Designing a minibinder for the chaperone NapD

The target is the chaperone NapD from Amaricoccus.

Target sequence: MQSDISTPVSRRSLLGLPDEAPGHISSLIVRCRPESLDTVAACIARLRIAEVAMAATSGKIIVTLETRDEDEIVGAMGAMERMRGVVSVALVFHQTDA

Starting binder: PSEIFEEIARIARDKDVAEAQRLVERILRENDPEDQIEPLTSIIGILAGEFQRSEGPESDRIDRMAAFLLAQLVRARRRWARENQ

Backbone model:
Amino acid sequence: MQSDISTPVSRRSLLGLPDEAPGHISSLIVRCRPESLDTVAACIARLRIAEVAMAATSGKIIVTLETRDEDEIVGAMGAMERMRGVVSVALVFHQTDA
Amino acid sequence: PSEIFEEIARIARDKDVAEAQRLVERILRENDPEDQIEPLTSIIGILAGEFQRSEGPESDRIDRMAAFLLAQLVRARRRWARENQ
Repeated sequence: MQSDISTPVSRRSLLGLPDEAPGHISSLIVRCRPESLDTVAACIARLRIAEVAMAATSGKIIVTLETRDEDEIVGAMGAMERMRGVVSVALVFHQTDA
Repeated sequence: PSEIFEEIARIARDKDVAEAQRLVERILRENDPEDQIEPLTSIIGILAGEFQRSEGPESDRIDRMAAFLLAQLVRARRRWARENQ
């Protein structure tokens, strides 16, 4: 598939673009109740554009995003903010990677 | 790598995010993507312990530094993959 072979890797295959098209790389800190940590991390991992990069038992999660544009970043942050047990979502770093 | 390892550990103890960022920026500037992945991974491994242990407002600098470094690791891996396909 295109970074893989199959149907769309996220944004790019939907439009037929190569995997090397310009994109955005971001990292977030998600804070959640400690008892919700495993559930929140699992929910985040189901988002195609997101990876759980690091997590602490106190309820801190670092998430990295690879997105086509800023709208996908905002959408993902909003989705995370709505997850039960999530206290806050903070954008730490954002860069376009051409 | 032991000098970088000791420097990052010191930076994490002092919670000096700006100094850590400058060190990472130097690594990124002076090395091709293939050569960035290992030192960034080592730095992140050190910070994972500090990330796990740190809590409350005092952890903000450590948490932000770890988040920044993990984003840079993603970027280095993407560039390496593009160059090796």

Every structure and binding change described here comes from a computational model, and none has been observed experimentally.

Step 1. What happens with asparagine in place of Asp63, glycine in place of Ala67 and tyrosine in place of Arg75, all in the binder's fourth helix?

Prediction: Binding is much weaker, so the starting design remains the reference, the best so far. The neutral replacements give up salt bridges from Asp63 to target Lys60 and from Arg75 to target Asp97. Glycine, lacking a side chain, loses alanine's packing against target Ile62 and Val92. Any of these losses could contribute.

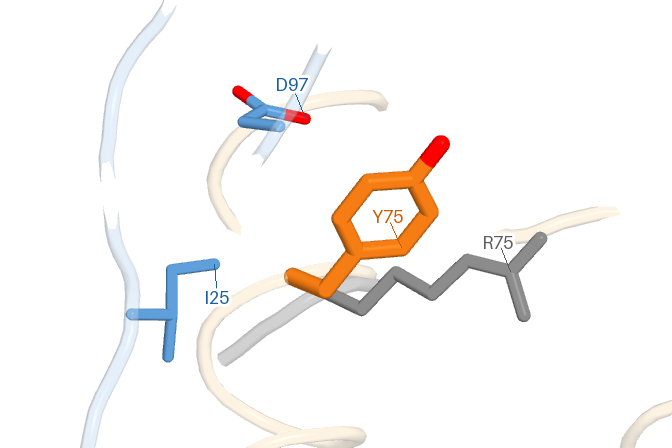
Tyrosine in place of Arg75 near target Ile25 and Asp97, with the old binder overlaid on the new pose (old side chain gray, new orange, target blue). In every panel, a dashed line is a polar contact in that particular model; the text goes by what most predictions agree on, which may be fewer bonds.

Step 2. How does the binder fare with glutamate in place of loop residue Ser54, histidine in place of Asp63 and tyrosine in place of Arg78 in helix 4?

Prediction: It binds much more weakly, and the reference stands. Position 54 keeps only its backbone hydrogen bond to target Lys60. Histidine and tyrosine form hydrogen bonds, but these may be poor substitutes for Asp63's salt bridge to target Lys60 and Arg78's to target Glu66 and Asp97.

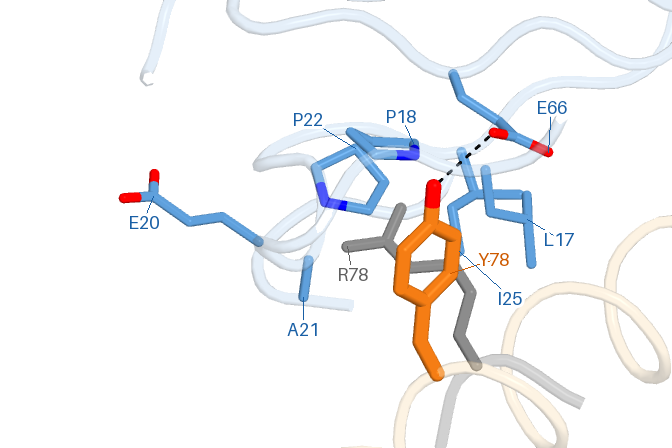
Tyrosine in place of Arg78, with target Leu17, Ala21, Pro22 and Glu66.

Step 3. What follows from threonine in place of Asp63, glutamine in place of Leu70 and glutamine in place of Arg79, all in helix 4?

Prediction: Binding is about the same, and the reference is kept. Threonine trades the salt bridge for packing on target Ile29 and Ile62, so that bridge appears dispensable here. Gln70 loses target Met54 but retains Ala53 and Ile62. Arg79 had only grazed the target.

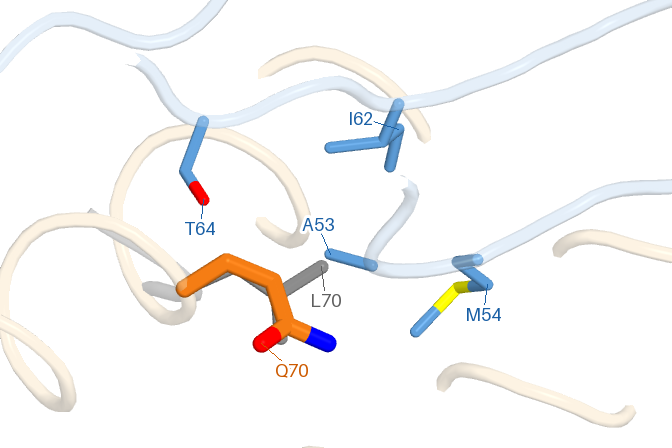
Glutamine in place of Leu70, with target Ala53, Met54, Ile62 and Thr64.

Step 4. What about isoleucine in place of Gln52 in helix 3, with valine in place of Ala66 and alanine in place of Val74 in helix 4?

Prediction: There is little change, and no swap is kept. Isoleucine cannot make glutamine's hydrogen bonds to target Thr57, and the small Ala74 loses most of its grip on target Ile25, Thr64 and Glu66. Val66 packs more fully against target Met54 and Ile62, perhaps compensating.

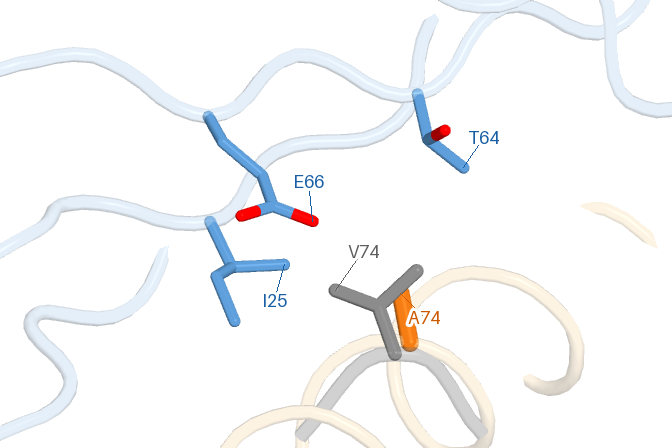
Alanine in place of Val74, with target Ile25, Thr64 and Glu66.

Step 5. What comes of alanine in place of Ser54, isoleucine in place of Leu70, phenylalanine in place of Arg75 and glutamate in place of the terminal Gln85?

Prediction: Binding holds roughly level, leaving the reference unchanged. Ala54 retains the backbone bond to target Lys60, Ile70 keeps leucine's partners, and Glu85 hardly reaches the target. Phe75 lies against target Ile25, Gln95, Thr96 and Asp97, packing that may offset the lost salt bridge.

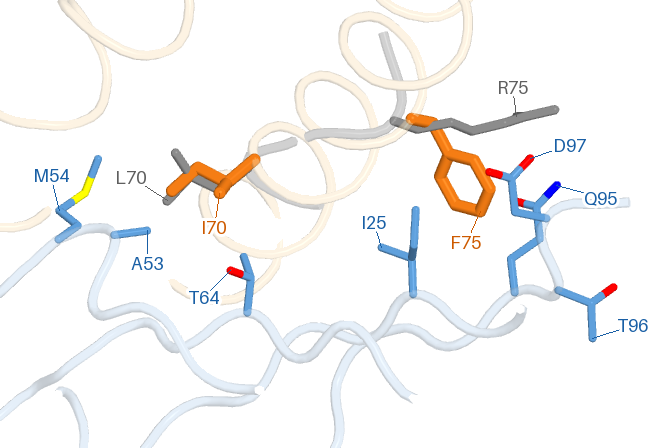
Phenylalanine in place of Arg75 and isoleucine in place of Leu70, with target Ile25, Ala53, Met54 and Gln95.

Step 6. What is the effect of serine in place of the terminal Pro1, methionine in place of Leu23 in helix 2 and glutamate in place of Arg64 in helix 4?

Prediction: Binding is stronger, and this design, with all three swaps, becomes the reference. Positions 1 and 23 lie off the interface, and Glu64 rests on target Val92 as arginine did, so their contacts do not explain the gain. Negative charge might suit a surface bearing target Arg31 and Lys60.

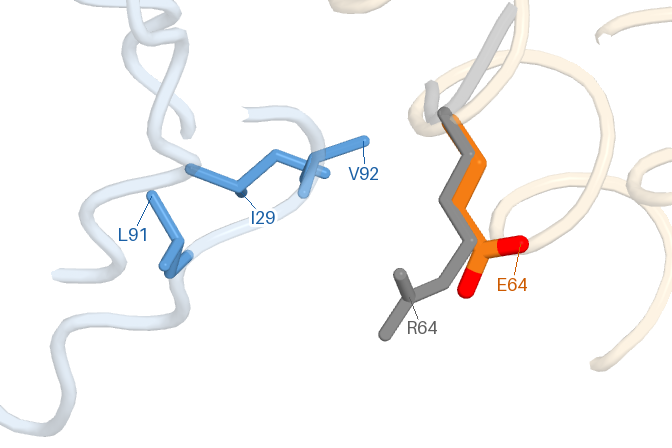
Glutamate in place of Arg64, with target Ile29, Leu91 and Val92.

Step 7. How does the design respond to isoleucine in place of Phe51 in helix 3, glutamine in place of Ser54 and glutamine in place of Arg75?

Prediction: Much weaker binding results, and the reference stays. Phe51 packs against target Met54, Ala55, Ala56, Lys60 and Ile62, whereas the smaller isoleucine reaches only Met54, a plausible major cost. Positions 51 and 54 also lose their hydrogen bonds to target Lys60, and Gln75 has no salt bridge to target Asp97.

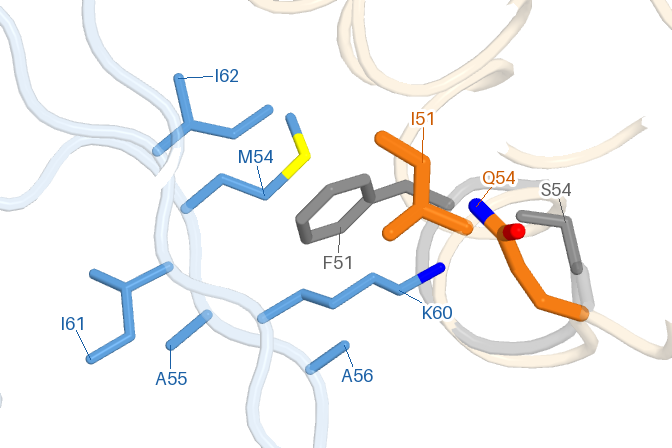
Isoleucine in place of Phe51 and glutamine in place of Ser54, with target Met54, Ala56, Lys60 and Ile62.

Step 8. What happens with tyrosine in place of Ala48 in helix 3, plus tryptophan in place of Ser59 and isoleucine in place of Ala67 in helix 4?

Prediction: Binding becomes much weaker, so these swaps are dropped. Tyr48 still touches only target Met54, and Trp59 finds no lasting partner. Ile67 loses the backbone hydrogen bond to target Ser27, while the reference's salt bridges from Asp60 and Asp63 to target Arg31 disappear. Extra bulk may hold the helix away.

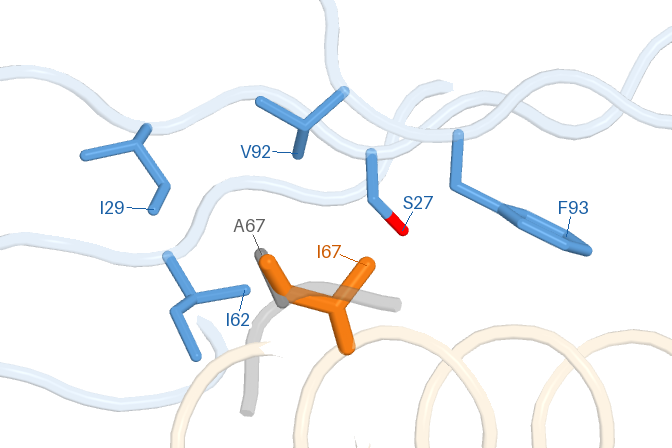
Isoleucine in place of Ala67, with target Ser27, Ile62, Val92 and Phe93.

Step 9. What about glycine in place of Ser42 and leucine in place of Gln52, both in helix 3, with glutamate in place of Arg79?

Prediction: Binding is much weaker, and the reference is retained. The complex cannot be modelled reliably, so explanations are tentative. Glycine can loosen a helix, leucine cannot copy glutamine's hydrogen bond to target Thr57, and glutamate could repel target Asp97, which pairs with Arg79 in the reference.

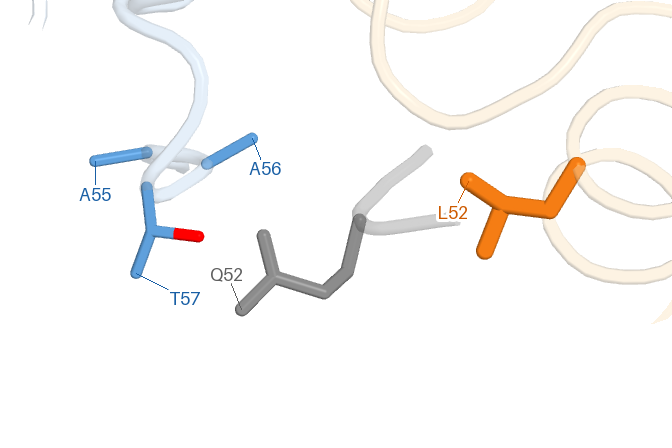
Leucine in place of Gln52, overlaid on the earlier pose, with target Ala55, Ala56 and Thr57.

Step 10. What follows from tyrosine in place of Gln21 in helix 2, tryptophan in place of Phe51 and tryptophan in place of Arg78?

Prediction: The binder holds more weakly and is set aside. Position 21 loses only a faint contact, and Trp51 keeps phenylalanine's partners. Trp78 gives up packing on target Ile25 and the salt bridge to target Asp97, a possible cause, though contacts elsewhere shift too.

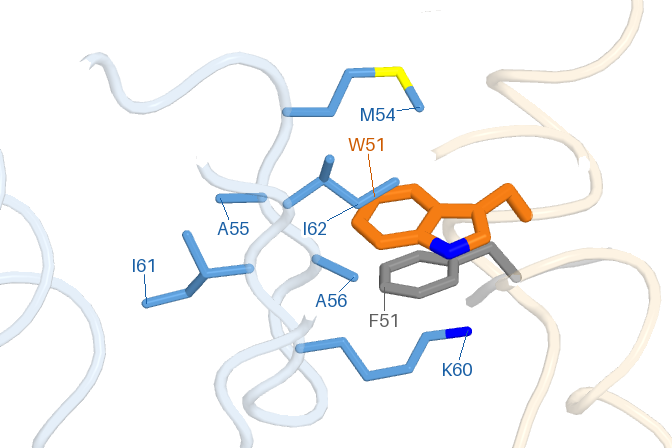
Tryptophan in place of Phe51, with target Met54, Ala56, Lys60 and Ile62.

Step 11. How does the binder do with arginine in place of Ala48, threonine in place of Ser59 and tyrosine in place of Gln72 in helix 4?

Prediction: Binding is weaker, and the reference stands. Arg48 adds a hydrogen bond to the backbone of target Ala53, Tyr72 packs on target Phe93, and position 59 remains marginal. These gains may not repay the loss of Arg75's salt bridge to target Asp97.

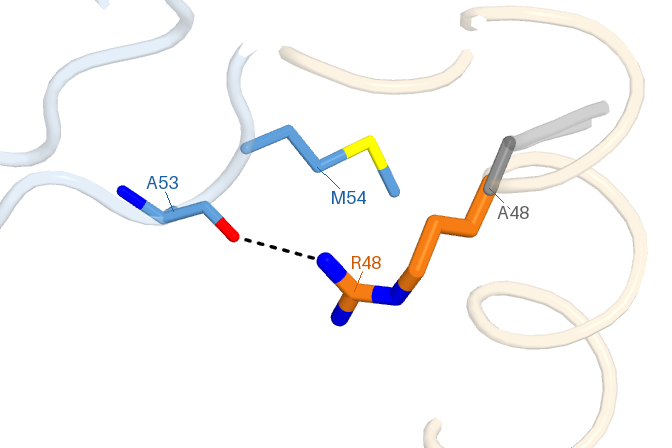
Arginine in place of Ala48, with target Ala53 and Met54.

Step 12. What comes of leucine in place of Ala48, valine in place of Ala67, tyrosine in place of Phe68 and leucine in place of Gln72?

Prediction: Weaker binding leaves the reference in place. Leu48 and Tyr68 keep their respective partners, target Met54 and Phe93, and position 72 stays peripheral. Val67 adds packing on target Ser27 and Ile29, yet Ser54 releases target Lys60 and Asp60 releases target Arg31. Larger side chains may disturb a close fit.

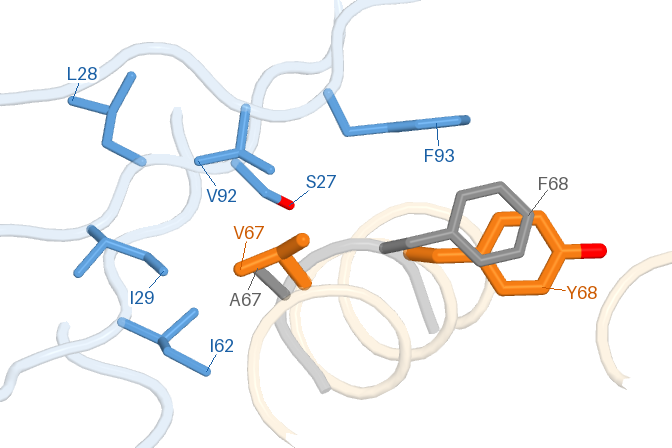
Valine in place of Ala67 and tyrosine in place of Phe68, with target Ser27, Ile29, Val92 and Phe93.

Step 13. What is the effect of methionine in place of Gln21 and isoleucine in place of Val24, both in helix 2, with leucine in place of Gln52?

Prediction: Binding is much weaker, and nothing carries forward. Neither new helix 2 residue contacts the target steadily. Leu52 still packs on target Ala56 but loses the hydrogen bond to target Thr57. That also happened in step 4 with little overall change, so the contacts leave this large drop unexplained.

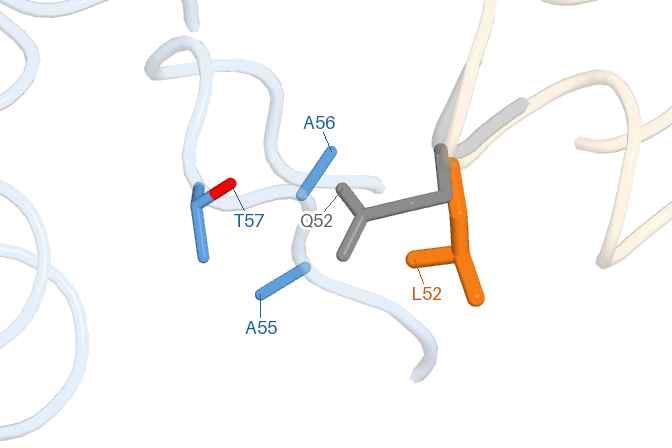
Leucine in place of Gln52, with target Ala55, Ala56 and Thr57.

Step 14. What happens with glutamate in place of Asp14 in helix 1, alanine in place of Pro39 and proline in place of Gly49 in helix 3, and tyrosine in place of Phe68?

Prediction: Binding is stronger, and all four swaps enter the reference. Only Tyr68 touches the target, on Phe93 as before, and it also appeared in the weaker step 12 design. Gln52 moves its hydrogen bond to the backbone of target Ala55, Arg75 regains packing on target Gln95, and Ser54 releases target Lys60. The helix 3 swaps may adjust the binder's shape, but none can be credited alone.

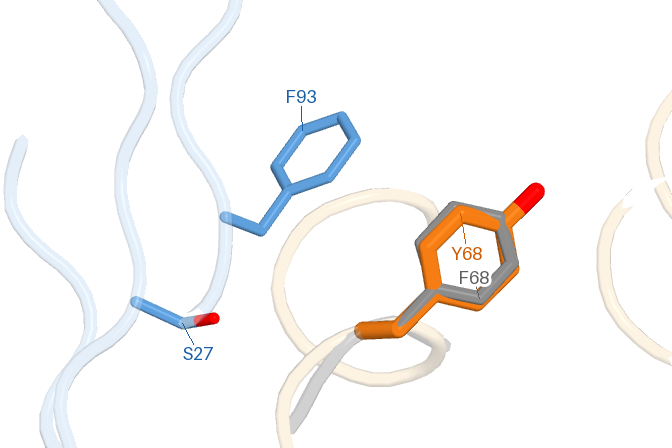
Tyrosine in place of Phe68, with target Ser27 and Phe93.

Step 15. What about alanine in place of Gln52, methionine in place of Glu64, glycine in place of Ala67 and aspartate in place of Arg78?

Prediction: The design binds more weakly, so the reference is kept. Met64 packs on target Val92, but Ala52 loses its hydrogen bond and Gly67 its hydrophobic packing. Asp78 replaces salt bridges to target Glu66 and Asp97 with a negative charge beside Glu66, where repulsion is likely.

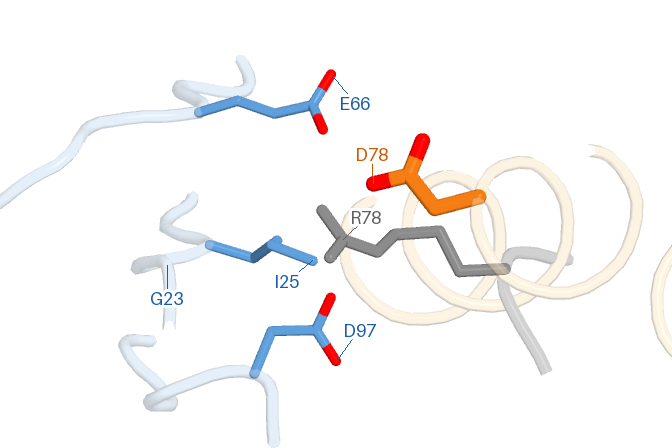
Aspartate in place of Arg78, with target Ile25, Glu66 and Asp97.

Step 16. What follows from proline in place of Val74, lysine in place of Arg75 and leucine in place of Arg78?

Prediction: Binding is weaker, and the reference stays. The binder shifts on the target, perhaps because proline distorts helix 4. Pro74 only brushes target Glu66, losing Ile25 and Thr64. Lys75 remains positive but no longer pairs with target Asp97, and Leu78 has no stable contact.

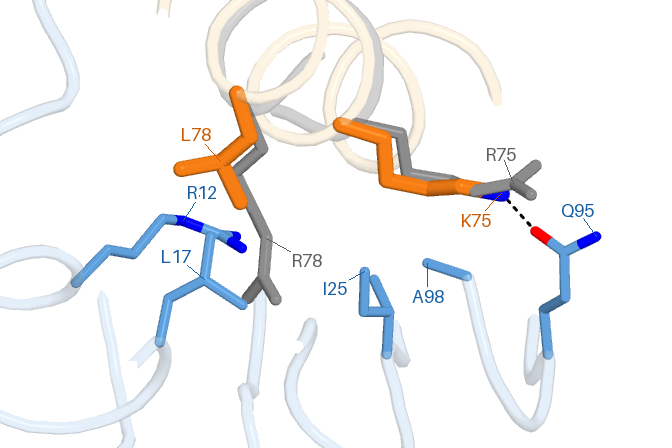
Lysine in place of Arg75 and leucine in place of Arg78, with the old binder overlaid on the new pose, near target Ile25 and Gln95.

Step 17. How does the binder fare with isoleucine in place of Ala66, isoleucine in place of Tyr68 and arginine in place of Leu70?

Prediction: Binding is essentially unchanged, as is the reference. Ile66 reaches target Met54 while Ala48 loses it, and Ile68 covers target Val92 as well as Phe93. Arg70 keeps leucine's contacts with target Ala53, Met54 and Ile62, probably through the nonpolar stretch of its side chain.

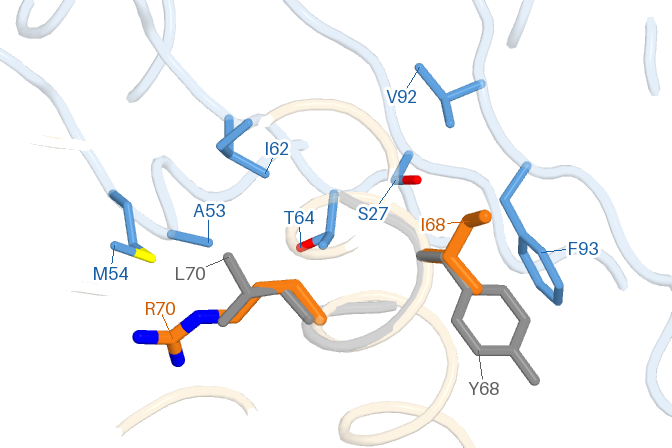
Arginine in place of Leu70 and isoleucine in place of Tyr68, with target Ala53, Met54, Ile62 and Phe93.

Step 18. What comes of tryptophan in place of Asp63, phenylalanine in place of Ala66, valine in place of Ala67 and isoleucine in place of Gln72?

Prediction: Binding is much weaker, and the swaps are discarded. No trustworthy pose emerges, so the new contacts are unknown. Added bulk may crowd the face where Ala67 meets target Ile29, Ile62 and Val92, and tryptophan cannot make Asp63's salt bridges to target Arg31 and Lys60.

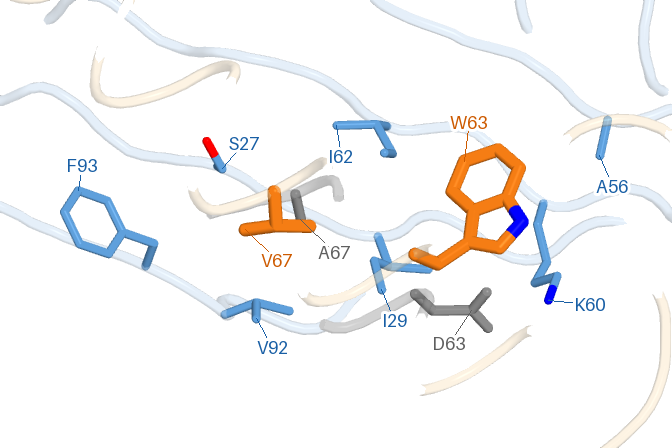
Tryptophan in place of Asp63 and valine in place of Ala67, with target Ile29, Lys60, Ile62 and Val92.

The best design is that of step 14, which also carries the swaps from step 6. Its predicted binding is much stronger than the starting binder's, and its interface is modelled with confidence.

Final binder: SSEIFEEIARIAREKDVAEAQRMVERILRENDPEDQIEALTSIIGILAPEFQRSEGPESDRIDEMAAYLLAQLVRARRRWARENQ

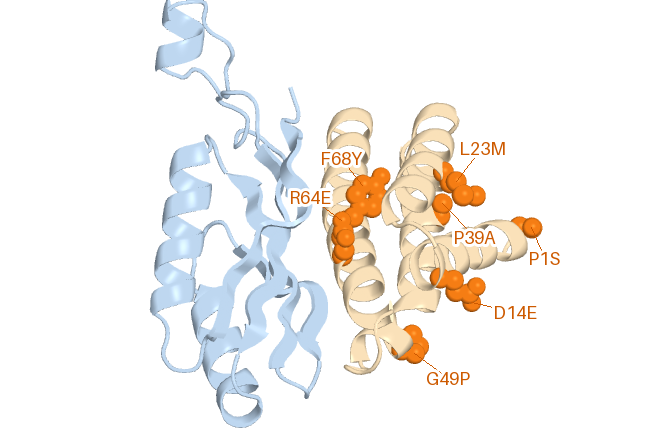
The final complex, with the target pale blue, the binder pale orange and side chains that differ from the start as orange spheres.

Against NapD, the predictions favor a binder that lays helices 3 and 4 across the target's strands. Binder position 51 suits an aromatic ring spanning target Met54, Ala55, Ala56, Lys60 and Ile62, with a small Ala48 and a hydrogen-bonding Gln52 nearby. Ala67 fits against target Ile29, Ile62 and Val92, while binder Tyr68 and Ala71 cover target Phe93, and Val74 meets target Ile25. Complementary charges flank this core: binder Asp60 and Asp63 near target Arg31 and Lys60, and binder Arg75 and Arg78 near the acidic pair Glu66 and Asp97.

Binder positions 66, 68 and 70 appear to accept varied side chains that preserve packing, and threonine at 63 and phenylalanine at 75 are tolerated in the combinations tried. The predictions disfavor replacing Ala67 or Arg78, enlarging Ala48, shrinking Phe51, and putting leucine at 52 or proline at 74. Because swaps always come in groups, these are patterns rather than isolated effects. Both predicted gains consist mostly of swaps away from the interface, so the rest of the binder deserves attention too.